Scientist: The target is putative phage shock protein E from Pseudomonadota.

Target sequence: MSKLFQILFIGTTLISVTPLYAAAAQSAAGQTTQKSQSIWIDVRTLEEFNTGHLKGAVNIPHDQIAEKIRSISTDKTQQVNLYCHSGRRAESALQALKKLGYTNVVNHGSYQDLRKRFLH

Starting minibinder: LLNLIIKFIYFMENFSQEEIEKKLKEIEEKKHHGAKEERIEKILDYMDMFFDFEIDIKEELKNDKLSKEDREILEIMLKGIKELIKFAENLLKQ

In silico complex, binder last:
């Protein structure tokens, strides 16, 4: 008699927790299967950006990135990909973000080199 | 500091607004296919050089031990380079 009650009680507890675990697993799996991780930021001027830029990149001039990065991402572990014309402004922006505690910032260098990699 | 000032003076002699306009006019006068793209790329190259100077000047301005005179020189240089950046941005709007 008491063993059957323990099985039912354990079953009920697992049922109550199972939807929460499934929701969390589905969110993680959904995030894993979507290309939603990295942020691309063009740190050139708006006028340069308008001459041609990577599709989907956000334009934030390099001297404004410390001020504006929180409006793009407050997750300091999210990958932030930077580029400019030759790479030096992107390095300046990288250092500014590191001072703010962003831990996953990559300087990709020049737009021209990146464009060549995406165009054949 | 002195090396940066010397480099800036040499740069301003060769990359003034007048010299830039002259170079861009030479590109336009070629009248070949791709001249517009060549002009834009040249402006982008100039802007990159201007931003390199702006970064170097701003880094020097972080030095607590600058004399008043040296700080004033760097501020004048910074103003001049910011004017060149604005000039180049306006060229891209055309």
């Amino acid at each position: 008699m008491s063993k059957l009650f323990q099985i039912l009680f354990i079953g009920t507890t697992l049922i109550s927790v199972t939807p929460l675990y499934a929701a969390a697993a589905q969110s993680a799996a959904g995030q894993t299967t979507q290309k939603s991780q990295s942020i691309w930021i063009d740190v050139r001027t708006l006028e340069e950006f308008n001459t041609g830029h990577l599709k989907g990149a956000v334009n934030i001039p390099h001297d404004q990135i410390a001020e504006k990065i929180r409006s793009i991402s407050t997750d300091k572990t999210q990958q932030v990909n930077l580029y400019c014309h030759s790479g030096r402004r992107a390095e300046s922006a990288l250092q500014a973000l590191k001072k703010l505690g962003y831990t996953n910032v990559v300087n990709h260098g020049s737009y021209q080199d990146l464009r060549k990699r995406f165009l054949h | 500091l002195l090396n940066l000032i010397i480099k800036f003076i040499y740069f301003m002699e060769n990359f003034s607004q007048e010299e830039i306009e002259k170079k861009l006019k030479e590109i336009e006068e070629k009248k070949h296919h791709g001249a517009k793209e060549e002009r834009i790329e040249k402006i982008l190259d100039y802007m990159d050089m201007f931003f390199d100077f702006e970064i170097d000047i701003k880094e020097e301005l972080k030095n607590d031990k600058l004399s008043k005179e040296d700080r004033e020189i760097l501020e004048i240089m910074l103003k001049g380079i910011k004017e060149l950046i604005k000039f180049a941005e306006n060229l891209l709007k055309q």

Colleague: All structures and effects here are computed predictions, and real binding may differ.

Scientist: What does Asp52Thr do in the binder?

Colleague: Asp52, on helix 3, only grazes the target's Arg88. Even so, the predicted effect is strongly negative, and the binder has no reliable placement. Losing a negative charge near that arginine may matter, or threonine's branched side chain may suit the helix poorly.

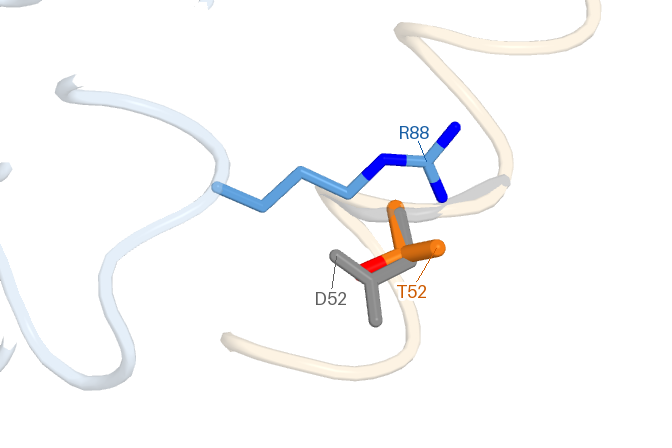
Asp52Thr overlaid on the starting pose near target Arg88, with the old side chain gray, the new one orange and the target blue. Throughout, dashed lines are the polar contacts of just the one model drawn; only those that persist from model to model count as bonds in the text.

Scientist: And Leu44Met?

Colleague: Leu44, also on helix 3, rests against target Glu48. The predicted effect is large and positive, so this design becomes the parent for further mutations. Methionine keeps that contact and adds target Thr51 and His85, while binder Leu92 leaves Thr51. Its flexible, unbranched chain probably fits this surface better than leucine does.

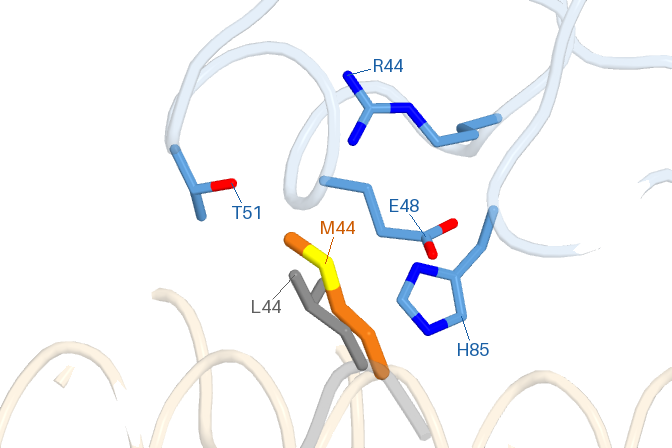
Leu44Met among target Arg44, Glu48, Thr51 and His85.

Scientist: What about Glu37Asp + Phe51Ile + Asp52Leu + Lys62Gln?

Colleague: Binder Glu37 has no lasting contact, while Phe51 lies against target Thr45, His62 and Arg89. In this parent Asp52 forms a salt bridge with target Arg88, and Lys62 sits near the target's like-charged Lys99. The effect is predicted to be strongly negative, with no dependable pose. Losing both the aromatic ring and the salt bridge is a plausible cause.

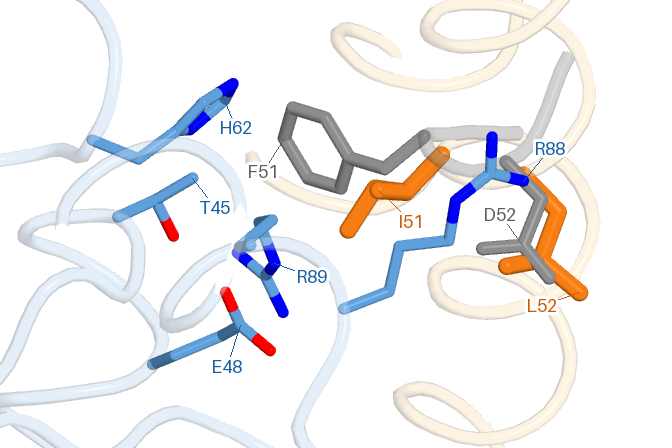
Phe51Ile + Asp52Leu overlaid on the parent's pose near target Thr45, His62, Arg88 and Arg89.

Scientist: How does Phe51Tyr fare?

Colleague: It alters that same ring against target Thr45, His62 and Arg89, and the predicted effect is negative. Tyrosine touches the same residues, so the contacts don't explain the drop.

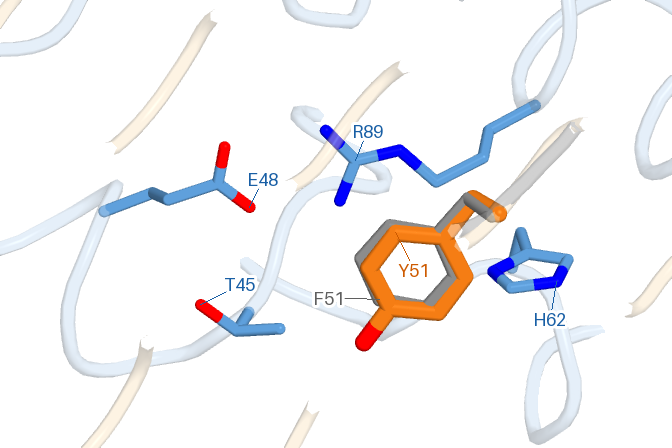
Phe51Tyr beside target Thr45, Glu48, His62 and Arg89.

Scientist: What happens with Glu41Gln + Met44Val + Glu54Tyr + Glu89Arg?

Colleague: Binder Glu41 brushes target His85 and Gln112, Met44 meets target Glu48, Thr51 and His85, and Glu54 grazes target His62. Glu89, on helix 4, lies against target Thr45 and Glu47. The predicted effect is neutral, and the parent stays. Val44 loses target Thr51, but Tyr54 settles against target His62 and hydrogen-bonds to Asp63, and Arg89 adds a salt bridge to target Glu47. Gains and losses may cancel.

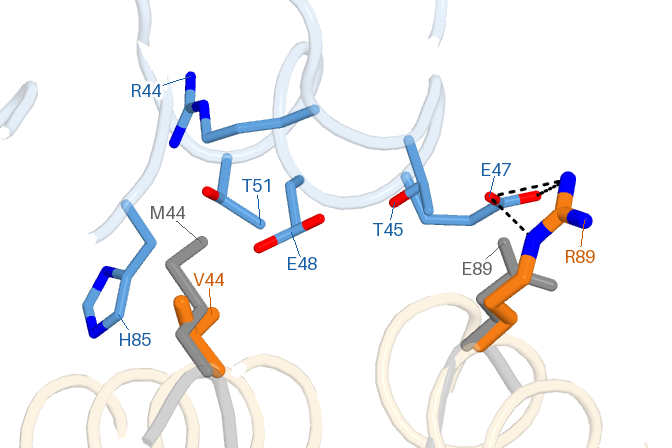
Met44Val + Glu89Arg near target Thr45, Glu47, Glu48, Thr51 and His85.

Scientist: And Ile40Leu + Met44Leu + Glu89Lys + Lys93Asn?

Colleague: Binder Met44 and Glu89 sit as just described, Ile40 touches target Thr51, and Lys93 touches target Glu47. This has a large negative predicted effect. The binder shifts, and none of the new residues holds a contact. Undoing the helpful methionine probably contributes.

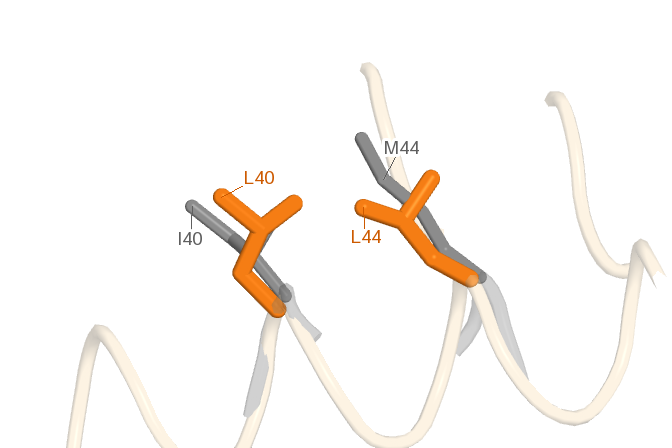
Met44Leu + Ile40Leu, with the parent overlaid on this design's pose.

Scientist: What about Phe51Tyr + Lys79Glu + Leu84Gln + Glu89Lys?

Colleague: Binder Phe51 meets target Thr45, His62 and Arg89, and Glu89 meets target Thr45 and Glu47. Lys79 and Leu84, on helix 4, have no stable target contact. The predicted effect is positive, making this the parent. The new residues keep the same partners. Lysine may suit the acidic Glu47 better than glutamate does, but no mutation can be singled out, and Phe51Tyr alone is unfavorable.

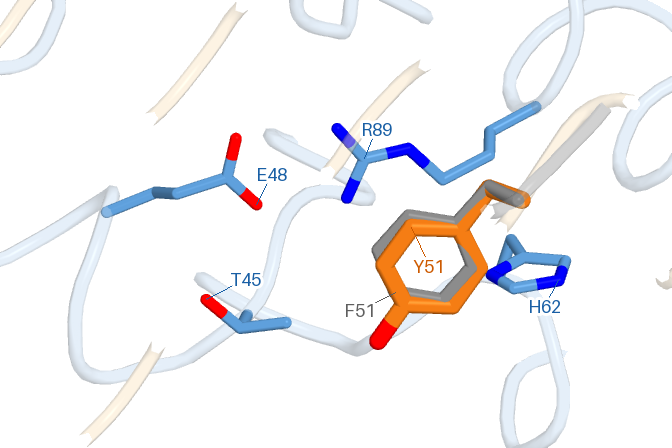
Phe51Tyr with target Thr45, Glu48, His62 and Arg89.

Scientist: What does Met44Asn do?

Colleague: Met44 now rests against target Glu48 and His85. Replacing it has a negative predicted effect. Asn44 trades that packing for a hydrogen bond to target Thr51. Binder Leu92 also reaches that threonine, and Lys93 gains a salt bridge to target Glu47. These gains apparently don't make up for the lost nonpolar side chain.

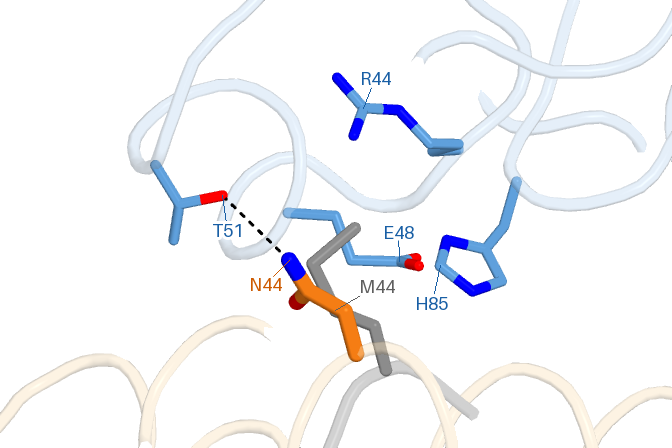
Met44Asn among target Arg44, Glu48, Thr51 and His85.

Scientist: And Ala88Leu?

Colleague: Ala88, on helix 4, makes no consistent target contact. Here the predicted effect is negative. Leucine makes none either, though binder Met47 gains packing against target Thr45, and Asp52 against target Arg88. The contacts don't account for the result; perhaps the larger side chain crowds the binder's own helices.

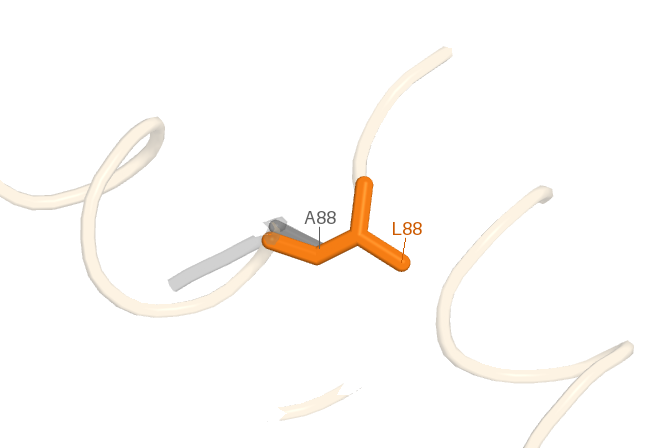
Ala88Leu, with no target residue close enough to draw.

Scientist: How about Lys23Ser + Met44Phe + Tyr51Asp + Gln84Asn?

Colleague: Binder Lys23 and Gln84 lack steady partners on the target. Met44 touches target Glu48 and His85, and Tyr51 touches target Thr45, His62 and Arg89. The prediction is a strongly negative effect, without a trustworthy pose. Aspartate likely cannot replace the ring's broad surface, and rigid phenylalanine may not fit where methionine does.

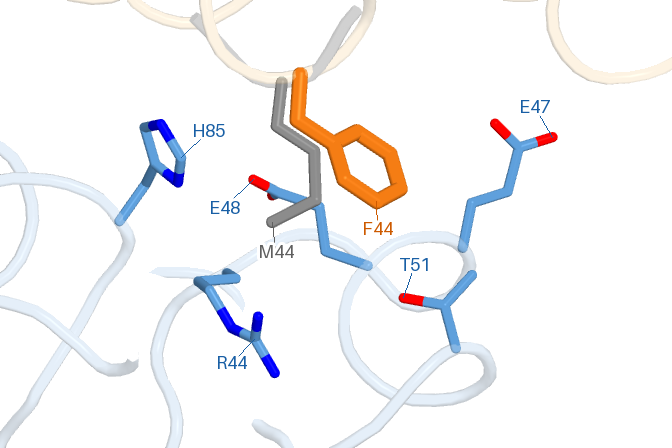
Met44Phe near target Arg44, Glu47, Glu48, Thr51 and His85.

Scientist: What comes of Asp45Asn + Asp52Pro + Ile55Met + Lys89His?

Colleague: Binder Asp45 hydrogen-bonds to target His85, and Asp52 pairs with target Arg88. Ile55 leans on target Arg88 and Arg89, and Lys89 on target Thr45 and Glu47. The predicted effect is very negative, and placement becomes uncertain. Proline removes a charge and probably disrupts helix 3, though the other mutations may share the blame.

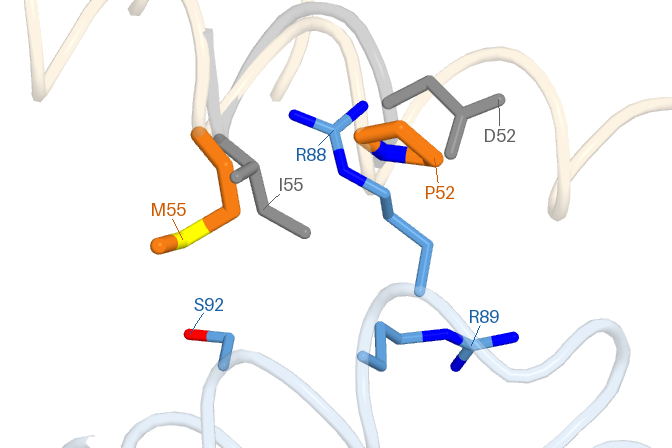
Ile55Met + Asp52Pro overlaid on the parent's pose near target Arg88, Arg89 and Ser92.

Scientist: And Asn3His + Ile6Phe + Phe11Leu + Glu21Leu?

Colleague: These positions lie on binder helices 1 and 2, without lasting target contacts. Their combined predicted effect is positive, and this design becomes the parent. The new residues also stay off the target. Elsewhere, binder Asp52 gains packing against target Arg88 and Lys93 a salt bridge to target Glu47, while Met44 loses target His85. The benefit is presumably indirect, perhaps through how the helices sit together.

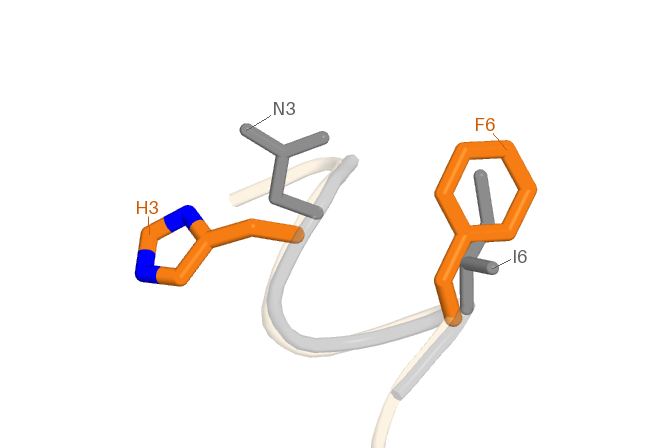
Asn3His + Ile6Phe, with no target residue close enough to draw.

Scientist: What about Asp48Thr + Ile55Asp + Lys89Arg + Leu92Tyr?

Colleague: Binder Asp48 engages the target by packing against His85, hydrogen-bonding to Ser86 and forming a salt bridge with Arg89. Ile55 covers target Arg88 and Arg89, while Lys89 and Leu92 together cover target Thr45, Glu47 and Glu48. A large negative effect is predicted. The binder adopts a different pose, with Thr48 on target Trp40, Asp55 paired with target Arg117, and its Arg89 and Tyr92 around target Lys55 and the target's C-terminal end. Too little may remain to hold the original site.

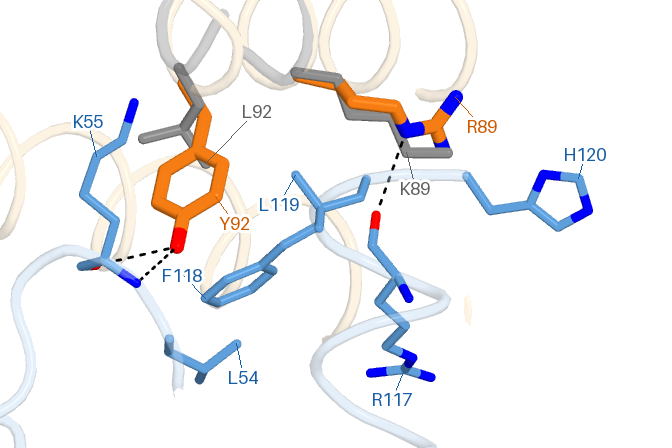
Leu92Tyr + Lys89Arg near target Lys55, Arg117, Phe118, Leu119 and His120, with the parent overlaid.

Scientist: How does Met47Ile + Tyr51Asp + Gly80Asn + Lys93Gln fare?

Colleague: Binder Met47 touches target Glu48, Tyr51 covers target Thr45, His62 and Arg89, Lys93 pairs with target Glu47, and Gly80 has no steady partner. The predicted effect is sharply negative, with no clear pose. Removing the ring and a salt bridge plausibly loosens both contacting helices.

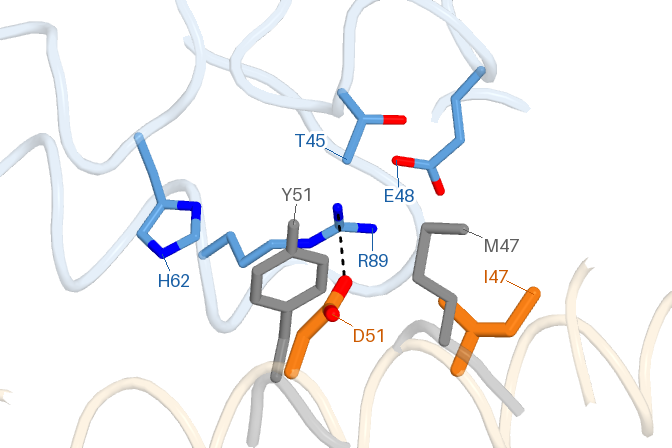
Tyr51Asp + Met47Ile beside target Thr45, Glu48, His62 and Arg89.

Scientist: And Leu92Lys?

Colleague: Leu92, on helix 4, lies against target Glu47 and Glu48. Despite those acidic neighbors, lysine's predicted effect is strongly negative, and no reliable pose emerges. Glutamates have nonpolar stems as well as charged tips, so this position probably needs hydrophobic packing more than an opposite charge.

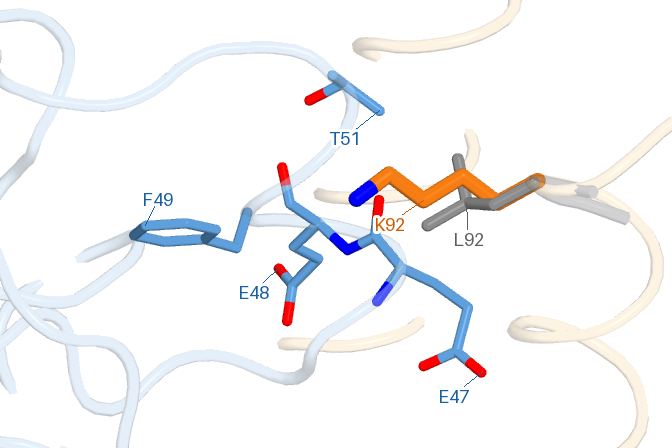
Leu92Lys overlaid on the parent's pose near target Glu47, Glu48, Phe49 and Thr51.

Scientist: What does Lys23Ser + Met47Leu + Tyr51Ala + Glu72Lys do?

Colleague: Binder Lys23 and Glu72 hold no target contact, whereas Met47 meets target Glu48 and Tyr51 meets target Thr45, His62 and Arg89. The predicted effect is large and negative, leaving the pose unresolved. Alanine likely leaves a gap where the ring sits, though its share isn't isolated.

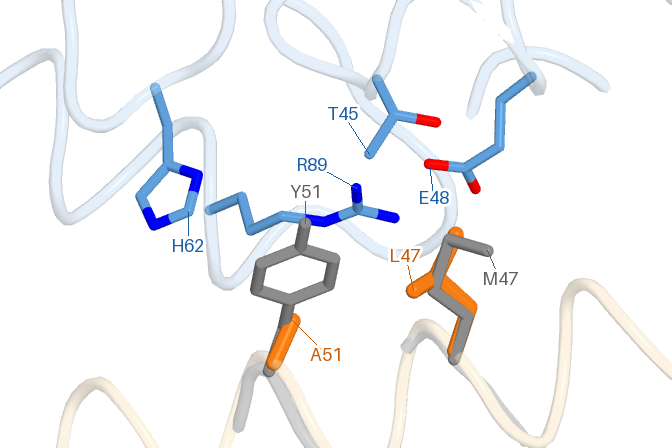
Tyr51Ala + Met47Leu overlaid on the parent's pose near target Thr45, Glu48, His62 and Arg89.

Scientist: How about Met44Ser + Asp45Asn + Tyr51Gln + Ile55Ser?

Colleague: Binder Met44 touches target Glu48, Asp45 bonds to target His85, and Tyr51 and Ile55 together cover target Thr45, His62, Arg88 and Arg89. The effect is predicted to be heavily negative, with no convincing placement. Swapping three packing side chains for smaller polar ones probably removes too much buried surface.

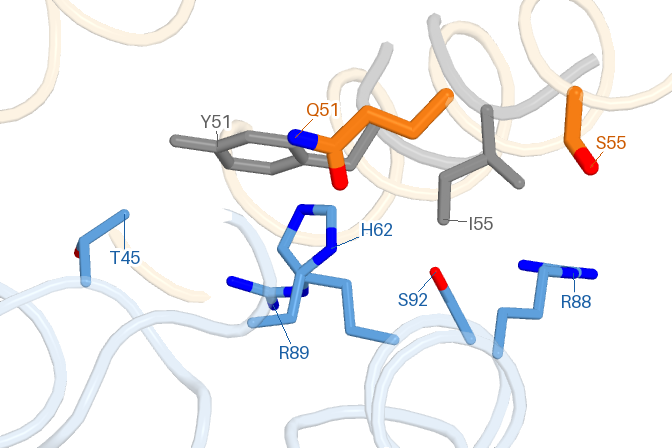
Tyr51Gln + Ile55Ser near target Thr45, His62, Arg88, Arg89 and Ser92.

Scientist: And Lys36Glu + Asp45Gln + Asp48Ser + Tyr51Ala?

Colleague: Binder Lys36 has no regular partner. Asp45 and Asp48 between them engage target His85, Ser86 and Arg89, and Tyr51 covers target Thr45, His62 and Arg89. The predicted effect is strongly negative, and the binder cannot be placed reliably. Target Arg89 loses both its acidic partner and the neighboring ring, which may explain it.

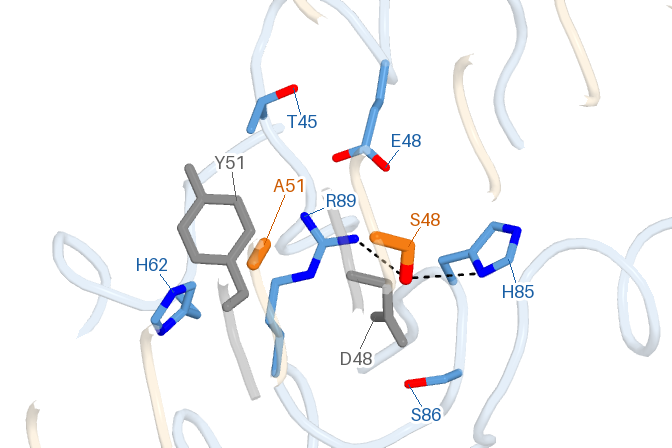
Asp48Ser + Tyr51Ala near target Thr45, His62, His85, Ser86 and Arg89.

Scientist: What about Asp45Leu + Asp48Pro + Tyr51Phe + Asp52Phe?

Colleague: These binder aspartates engage target His85, Ser86, Arg88 and Arg89, beside Tyr51 on its usual patch. A very negative effect is predicted, with no settled pose. Phenylalanine is tolerated at position 51 in earlier parents, so the lost acids and a proline within helix 3 are likelier causes.

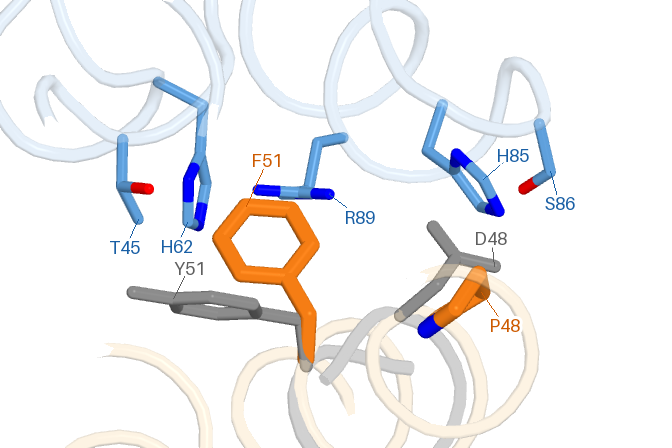
Tyr51Phe + Asp48Pro overlaid on the parent's pose near target Thr45, His62, His85, Ser86 and Arg89.

Scientist: Which design is best overall?

Colleague: The one carrying Leu44Met, then Phe51Tyr + Lys79Glu + Leu84Gln + Glu89Lys, then Asn3His + Ile6Phe + Phe11Leu + Glu21Leu. Relative to the start, the predicted effect is strongly positive, and the interface is modelled with confidence.

Its sequence: LLHLIFKFIYLMENFSQEEILKKLKEIEEKKHHGAKEERIEKIMDYMDMFYDFEIDIKEELKNDKLSKEDREILEIMLEGIKEQIKFAKNLLKQ

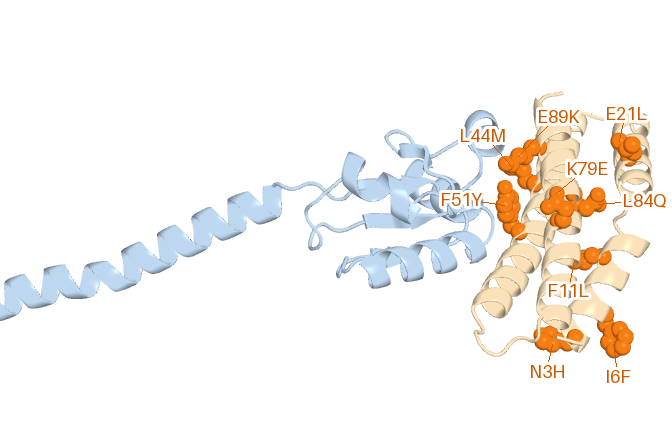
The final complex, with the target pale blue, the binder pale orange and side chains that differ from the start as orange spheres.

Scientist: So what does this target want from a binder?

Colleague: The predictions favor a helix 3 that combines acids with packing side chains. Binder Asp45, Asp48, Asp52 and Asp56 face target His85, Ser86, Arg88 and Arg89, though only Asp52 is tested alone. Methionine at 44, against target Glu48, does better than leucine or asparagine. An aromatic ring at 51 covers target Thr45, His62 and Arg89, with binder Ile40, Met47 and Ile55 completing the packing.

On helix 4, they favor leucine at 92 against target Glu47 and Glu48. Lysines at 89 and 93 plausibly suit that acidic patch, though neither is isolated.

They disfavor lysine at binder position 92, threonine at 52 and leucine at 88. Judging from combined mutations, they also argue against removing the ring at 51, stripping the aspartates or putting proline into helix 3.